The target is the long-chain acyl-CoA thioesterase FadM from Candidatus Cloacimonadota.

Target sequence: MIFEFRKRIYGYECDVYGHLNNANYLQILECARSEAMLEMDMSITRMRERNLQIFIRSFSLDYRKAIDLEEVIIVRSWYDKLTRVKGHWIQEILNSRQELCFRAEMIVVFASEGRSQRLPQDVYELFLSYKEPASDADPER

Starting binder: GKVTIEFDSEMLKAAGKLSMLLYKILALLKALRENGDGDPEERERLERELREARREYFEARAELDRMIEEQVRRYQEEERQQ

Computed backbone of the complex, before any changes:
Amino acid sequence: MIFEFRKRIYGYECDVYGHLNNANYLQILECARSEAMLEMDMSITRMRERNLQIFIRSFSLDYRKAIDLEEVIIVRSWYDKLTRVKGHWIQEILNSRQELCFRAEMIVVFASEGRSQRLPQDVYELFLSYKEPASDADPER
Amino acid sequence: GKVTIEFDSEMLKAAGKLSMLLYKILALLKALRENGDGDPEERERLERELREARREYFEARAELDRMIEEQVRRYQEEERQQ
């Protein structure tokens, strides 16, 4: 499933040039992932009840086009790889003209009380049911 | 341009602390809802603990955000000098 999160960009989120500040991209991506988790019926309360934590291990950010004040953006979020111990998130931001402005790829790891943990089977099956097929990135294809 | 960051041990530790504080805040909010019209002294204690947990949460969040921003800035500065 590709999750969508729509948001307008406001002045407090921008730099002095009227462009979305680089630091606020990550906060917007976090909101989009949180909304995706809610759509999968995994609220923060339910995560706490399951002693489930999800941490970013690494990210790759690609800033392609500036995003302007008062622009309405769509954040598209999905994961194309999932194991019981980690996942690979992809998030893209499109502007109102459907132009790709930003792409992020993230490795996340599953933990409990700060230590690495395997997902419980039911949570793994839930997350697996929303996974997108792996992108075919083989250049020889 | 592209920026690639891996979380080091200090960043992972900060993320873990932030997550535990969030869960503490959720537990305190639940306890306050369940106390409702209950003991005023217990309500005051829970409210005090909640204010402190929120303060710690925002401090930890600001610290983690600062670490991330510094790593991104260093990466971009190095890329520009190549």

Every structure and binding effect described here is a computational prediction, not a measurement.

## Trial 1

Would V3F + T4R make a stronger or weaker binder? Weaker, by prediction. On the binder's strand, Val3 makes a backbone hydrogen bond with target Leu61, and Thr4 grazes target Phe59 and Ser60. The larger side chains may disturb this strand pairing, but the variant cannot be placed reliably. The starting design remains the incumbent, the best so far.

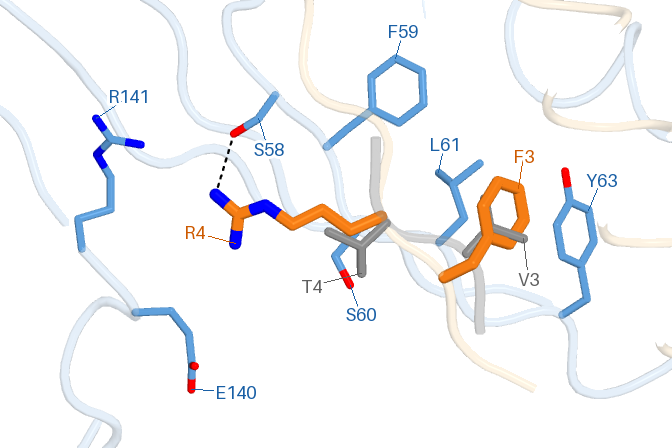
V3F + T4R near target Phe59, Ser60, Leu61 and Tyr63, with old side chains gray, new ones orange and target residues blue. Here and below, any dashes link polar atoms that lie close in one sampled model; some don't hold up in repeat predictions, and the text doesn't count them.

## Trial 2

How does predicted binding shift, if at all, with S19T + Y23A? It shifts far downward. In the binder's first helix, Ser19 hydrogen-bonds to target Gln53, while Tyr23 rests against target Ile44 and Arg48 and bonds to the Leu52 backbone. Removing the ring plausibly costs buried surface, though the variant's position is uncertain and threonine may contribute.

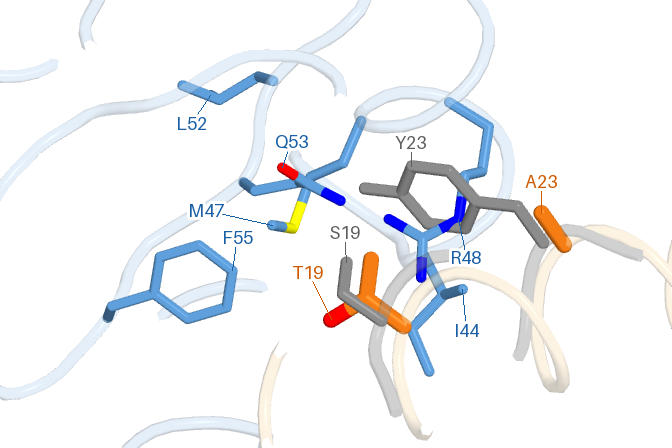
S19T + Y23A near target Ile44, Arg48, Leu52, Gln53 and Phe55.

## Trial 3

Does Y23V + L26F tend to improve or spoil binding? It is predicted to spoil it badly. Binder Tyr23 and Leu26 both cover target Ile44 and Arg48. Valine may leave a gap, or phenylalanine may crowd the site; with no dependable model of the complex, neither can be singled out.

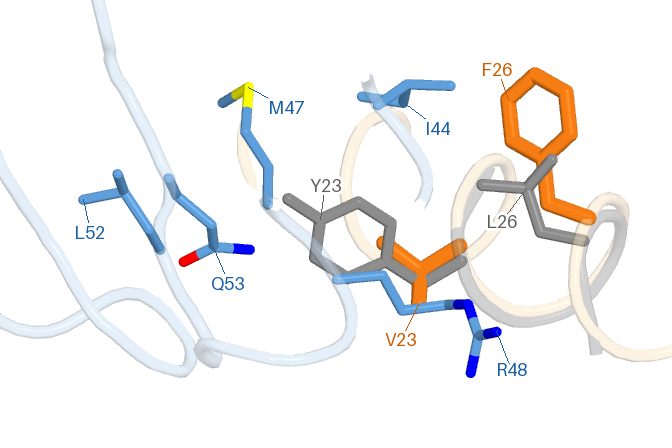
Y23V + L26F laid onto the incumbent's pose, near target Ile44, Met47 and Arg48.

## Trial 4

Is binding lost with L12I + K30I? No, it is predicted to be preserved. In the binder's first helix, Leu12 lies against target Arg57 and Lys30 brushes target Arg48. Neither isoleucine keeps a consistent contact, suggesting that those interactions matter little. The incumbent stays.

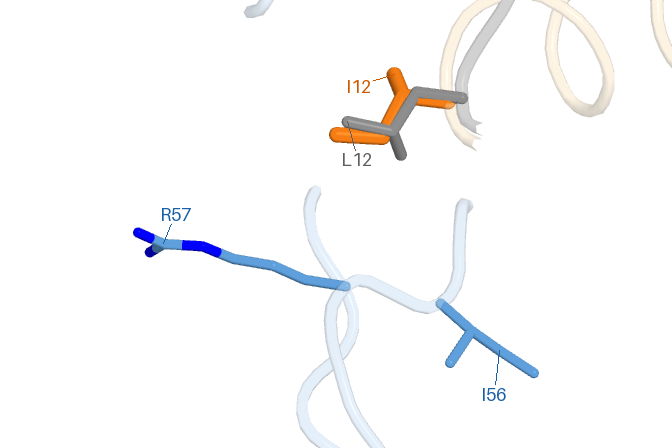
L12I near target Ile56 and Arg57.

## Trial 5

Does E6Q + I68F favor or disfavor binding? It strongly disfavors it in the prediction. Binder Glu6, on the strand, contacts target Ser58, and Ile68, in the second helix, contacts target Phe59. A rigid ring at 68 might not fit, but the variant has no trustworthy placement, and the lost charge could also matter.

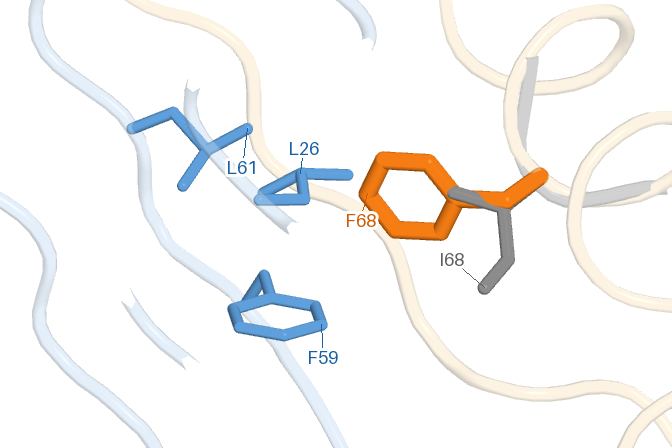
I68F near target Leu26, Phe59 and Leu61.

## Trial 6

Is this binder improved by S19W + I68L? It appears so: predicted binding rises, and this becomes the incumbent. Binder Ser19 reached only target Gln53 and Phe55. Tryptophan spreads across target Ile44, Met47, Gln53, Ile54 and Phe55, and hydrogen-bonds to the Ile54 backbone. A broad ring with a hydrogen-bond donor seems suited to this largely nonpolar patch.

Binder residue 68 meanwhile trades target Phe59 for Leu26, and binder Ile5 and Glu6 loosen their side-chain contacts. The gain belongs to the two changes together.

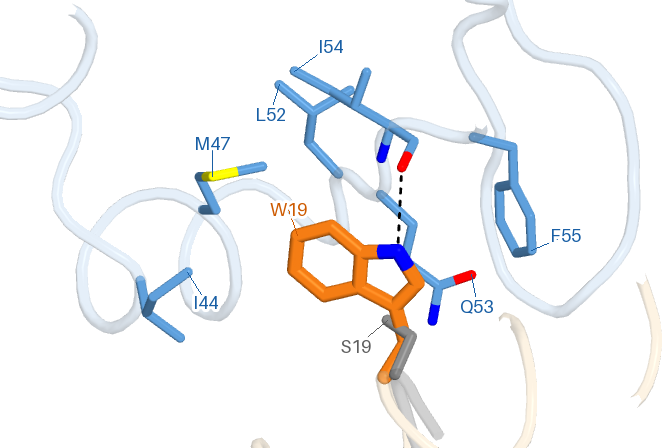
S19W near target Ile44, Met47, Gln53, Ile54 and Phe55.

## Trial 7

Would E6Y + G16F give a stronger or weaker binder? Neither; predicted binding is comparable, so the incumbent stays. Binder Tyr6 firms up a faint contact with target Ser58. Phe16, in the first helix, reaches target Phe55, Glu113 and Gly114, where glycine only skimmed Phe55. Binder Phe7 loses contact with target Phe59, which may offset the added surface.

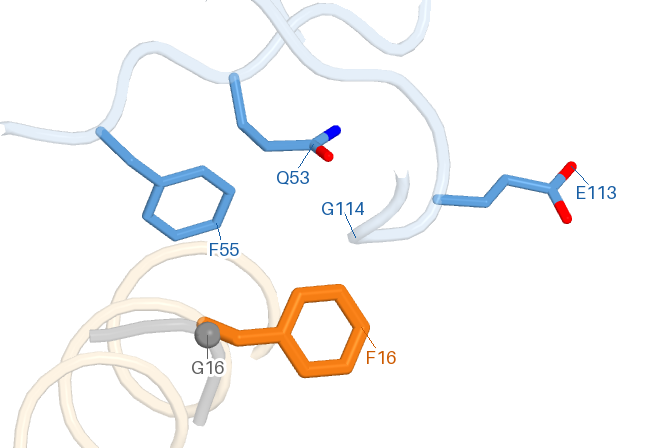
G16F near target Gln53, Phe55, Glu113 and Gly114.

## Trial 8

Which way does predicted binding move with E6Q + L12V + V72E? Sharply downward. In the incumbent, binder Glu6 skims target Arg57 and Ser58, Leu12 meets target Phe55, and second-helix Val72 lies just within reach of target Tyr63. Burying a charge at 72 could be costly, but no reliable complex emerges. E6Q has also featured in an earlier large drop, so the cause stays open.

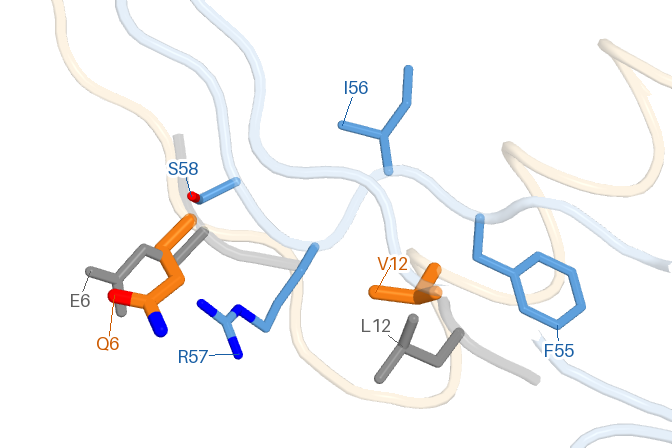
L12V and E6Q near target Phe55, Ile56, Arg57 and Ser58.

## Trial 9

Should Y23F + D65M improve or spoil binding? It is expected to improve it, and both changes enter the incumbent. Binder Phe23 gives up tyrosine's hydrogen bond to target Leu52 and its contact with Ile44. It keeps target Arg48 and Gln53, gains Met47, and bonds to Arg48 through its own backbone. The hydroxyl thus seems dispensable.

In the second helix, Met65 settles against target Gln27, which aspartate hardly reached, perhaps because methionine is longer and easier to bury. Either change could account for the gain.

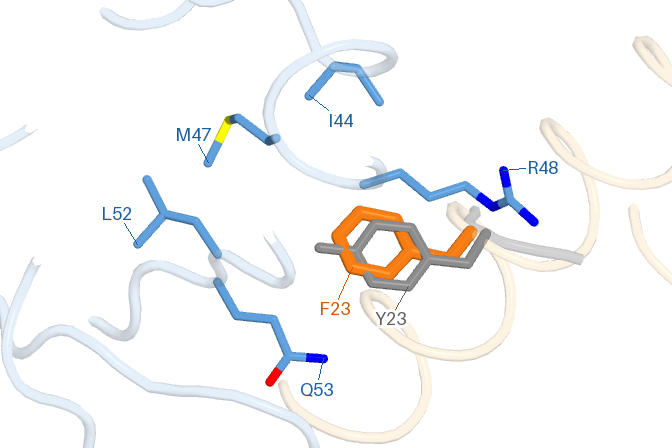
Y23F near target Ile44, Met47, Arg48, Leu52 and Gln53.

## Trial 10

Is binding lost with K2H + W19L + L68M? Yes, predicted binding declines steeply. Binder Lys2 contacts target Asp62, Leu68 lies against target Leu26 and Phe59, and Trp19 fills the patch around target Ile54. Leucine has neither tryptophan's breadth nor its side-chain donor, a plausible cost. However, the changes are not tested separately, and the variant's placement is unresolved.

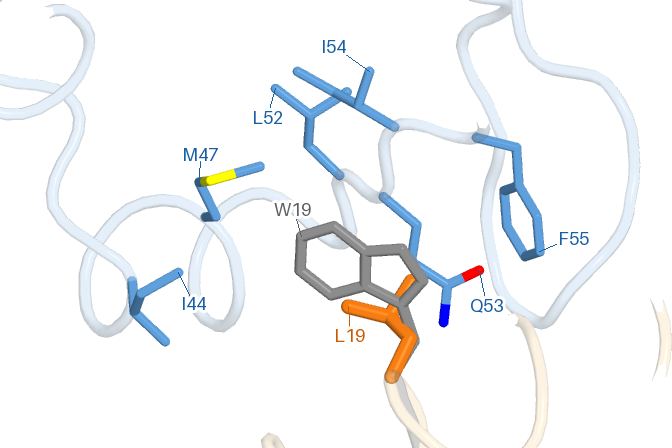
W19L laid onto the incumbent's pose, near target Ile44, Met47, Ile54 and Phe55.

## Trial 11

Does I5L + L12Y favor or disfavor binding? It does neither in the prediction, and the incumbent stands. Binder Leu5 keeps the backbone bond to target Phe59 but loses isoleucine's side-chain contact. Tyr12 leans on target Phe55 and Arg57, where leucine grazed Phe55 and Ile56. Elsewhere, binder Phe7 and Gln76 lose contacts with target Arg57 and Asn22, respectively, so gains and losses may cancel.

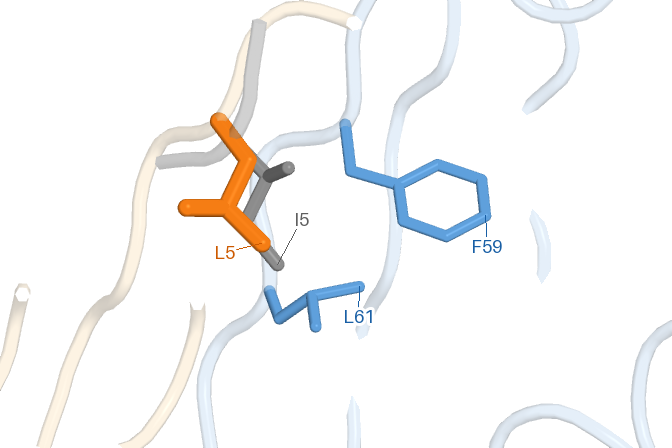
I5L near target Phe59 and Leu61.

## Trial 12

Is the binder improved by L12I + W19Y? It appears not; predicted binding worsens greatly. Binder residue 12 is marginal to the interface before and after. Tyr19 keeps the bond to the target's Ile54 backbone and most of tryptophan's neighbors, but no longer reaches target Ile44. Incomplete filling of the patch may matter, though so small a contact difference does not fully explain the drop.

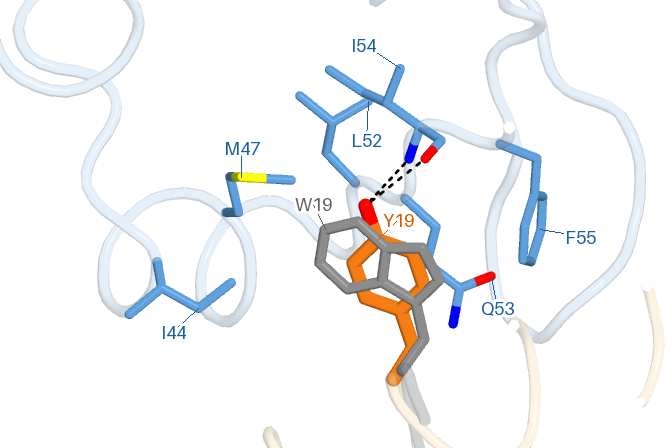
W19Y near target Ile44, Met47, Gln53, Ile54 and Phe55.

## Trial 13

With E6L + A27E, is the binder stronger or weaker? Neither; it is predicted to match the incumbent, which stays. Binder Leu6 sits more closely against target Ser58 than glutamate did. First-helix Glu27 forms a salt bridge with target Arg48, which alanine scarcely reached. Water competes for charged groups, which may limit the bridge's value.

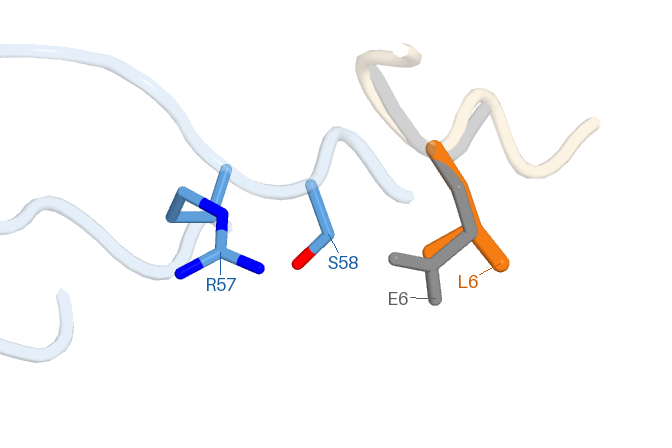
E6L near target Arg57 and Ser58.

## Trial 14

How does predicted binding shift with V3I + A15Q + E69L? It shifts upward, and all three changes are kept. Binder Ile3 retains valine's backbone bond to target Leu61 and its contact with Tyr63. In the first helix, Gln15 keeps alanine's contact with target Phe55 and extends to Ile56, hydrogen-bonding to its backbone. In the second, Leu69 covers target Asn22 as well as Ala23.

Binder Met65 also gains target Ala23 and Leu26, while binder Gly1 loses its backbone bond to target Tyr63. Satisfying a backbone group and replacing a charge beside a small nonpolar residue could both help, but their shares are unknown.

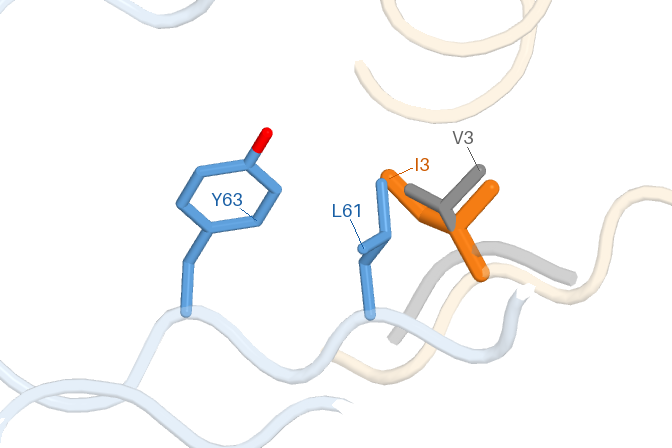
V3I near target Leu61 and Tyr63.

## Trial 15

Is L12I + L26A likely to improve or spoil binding? The prediction suggests neither, so the incumbent holds. Binder Ile12 adds target Phe55 to leucine's contact with Arg57. Binder Ala26 largely gives up leucine's hold on target Ile44 and Arg48, but binder Phe23 and Ala27 pick up those respective contacts, perhaps compensating.

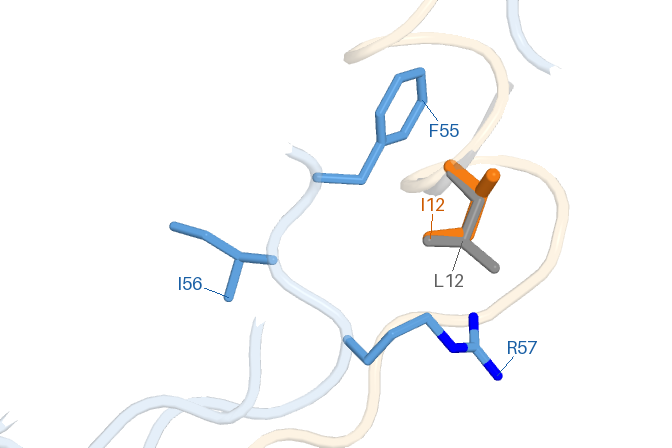
L12I near target Phe55, Ile56 and Arg57.

## Trial 16

Is binding lost with K2R + L12I? No, it is modelled as preserved, and the incumbent is retained. Binder Lys2 only skirts the target's strand, whereas arginine hydrogen-bonds to target Ser60 and forms a salt bridge with Glu105. Binder Ile12 again meets target Phe55 and Arg57. The extra polar contacts bring no evident gain.

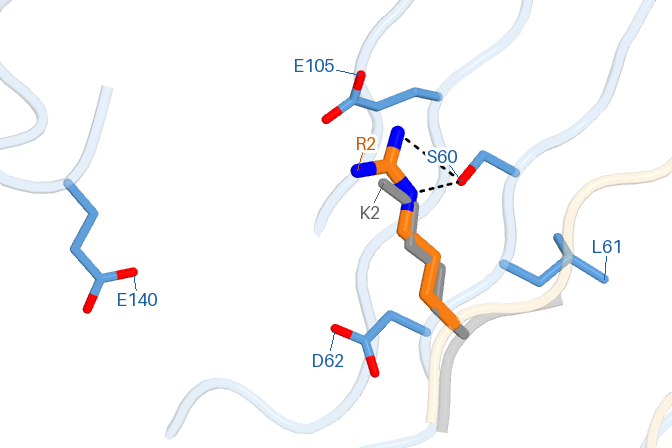
K2R near target Ser60, Asp62 and Glu105.

## What the target wants

The best design is the one from trial 14, carrying V3I + A15Q + S19W + Y23F + D65M + I68L + E69L. It is predicted to bind far better than the starting design.

Final binder: GKITIEFDSEMLKAQGKLWMLLFKILALLKALRENGDGDPEERERLERELREARREYFEARAELMRMLLEQVRRYQEEERQQ

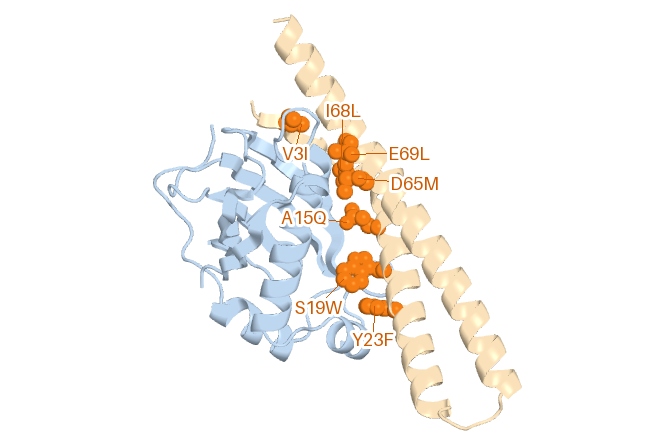
The final complex, with the target pale blue, the binder pale orange and side chains that differ from the start as orange spheres.

The predictions favor a binder that pairs with the target's strand and covers the surface beside it. Binder Ile3, Ile5 and Phe7 make backbone bonds to target Leu61, Phe59 and Arg57, respectively, with aliphatic side chains accepted at 3 and 5. On the first helix, the favored set is tryptophan at 19, spanning target Ile44 to Phe55; an aromatic ring at 23, against target Met47 and Arg48; and glutamine at 15, reaching the target's Ile56 backbone.

On the second helix, the predictions favor nonpolar Met65, Leu68 and Leu69, near the target helix bearing Asn22, Ala23, Leu26 and Gln27. Binder Arg61 and Gln76 add polar links to target Glu30 and Asn22.

Binder positions 12 and 26 allow some variation, and added salt bridges from 2 or 27 bring no predicted gain. The changes to avoid, each seen only in combination, are replacing Trp19 with leucine or tyrosine, removing the ring at 23, and introducing phenylalanine at 3 or 68, glutamine at 6 or glutamate at 72.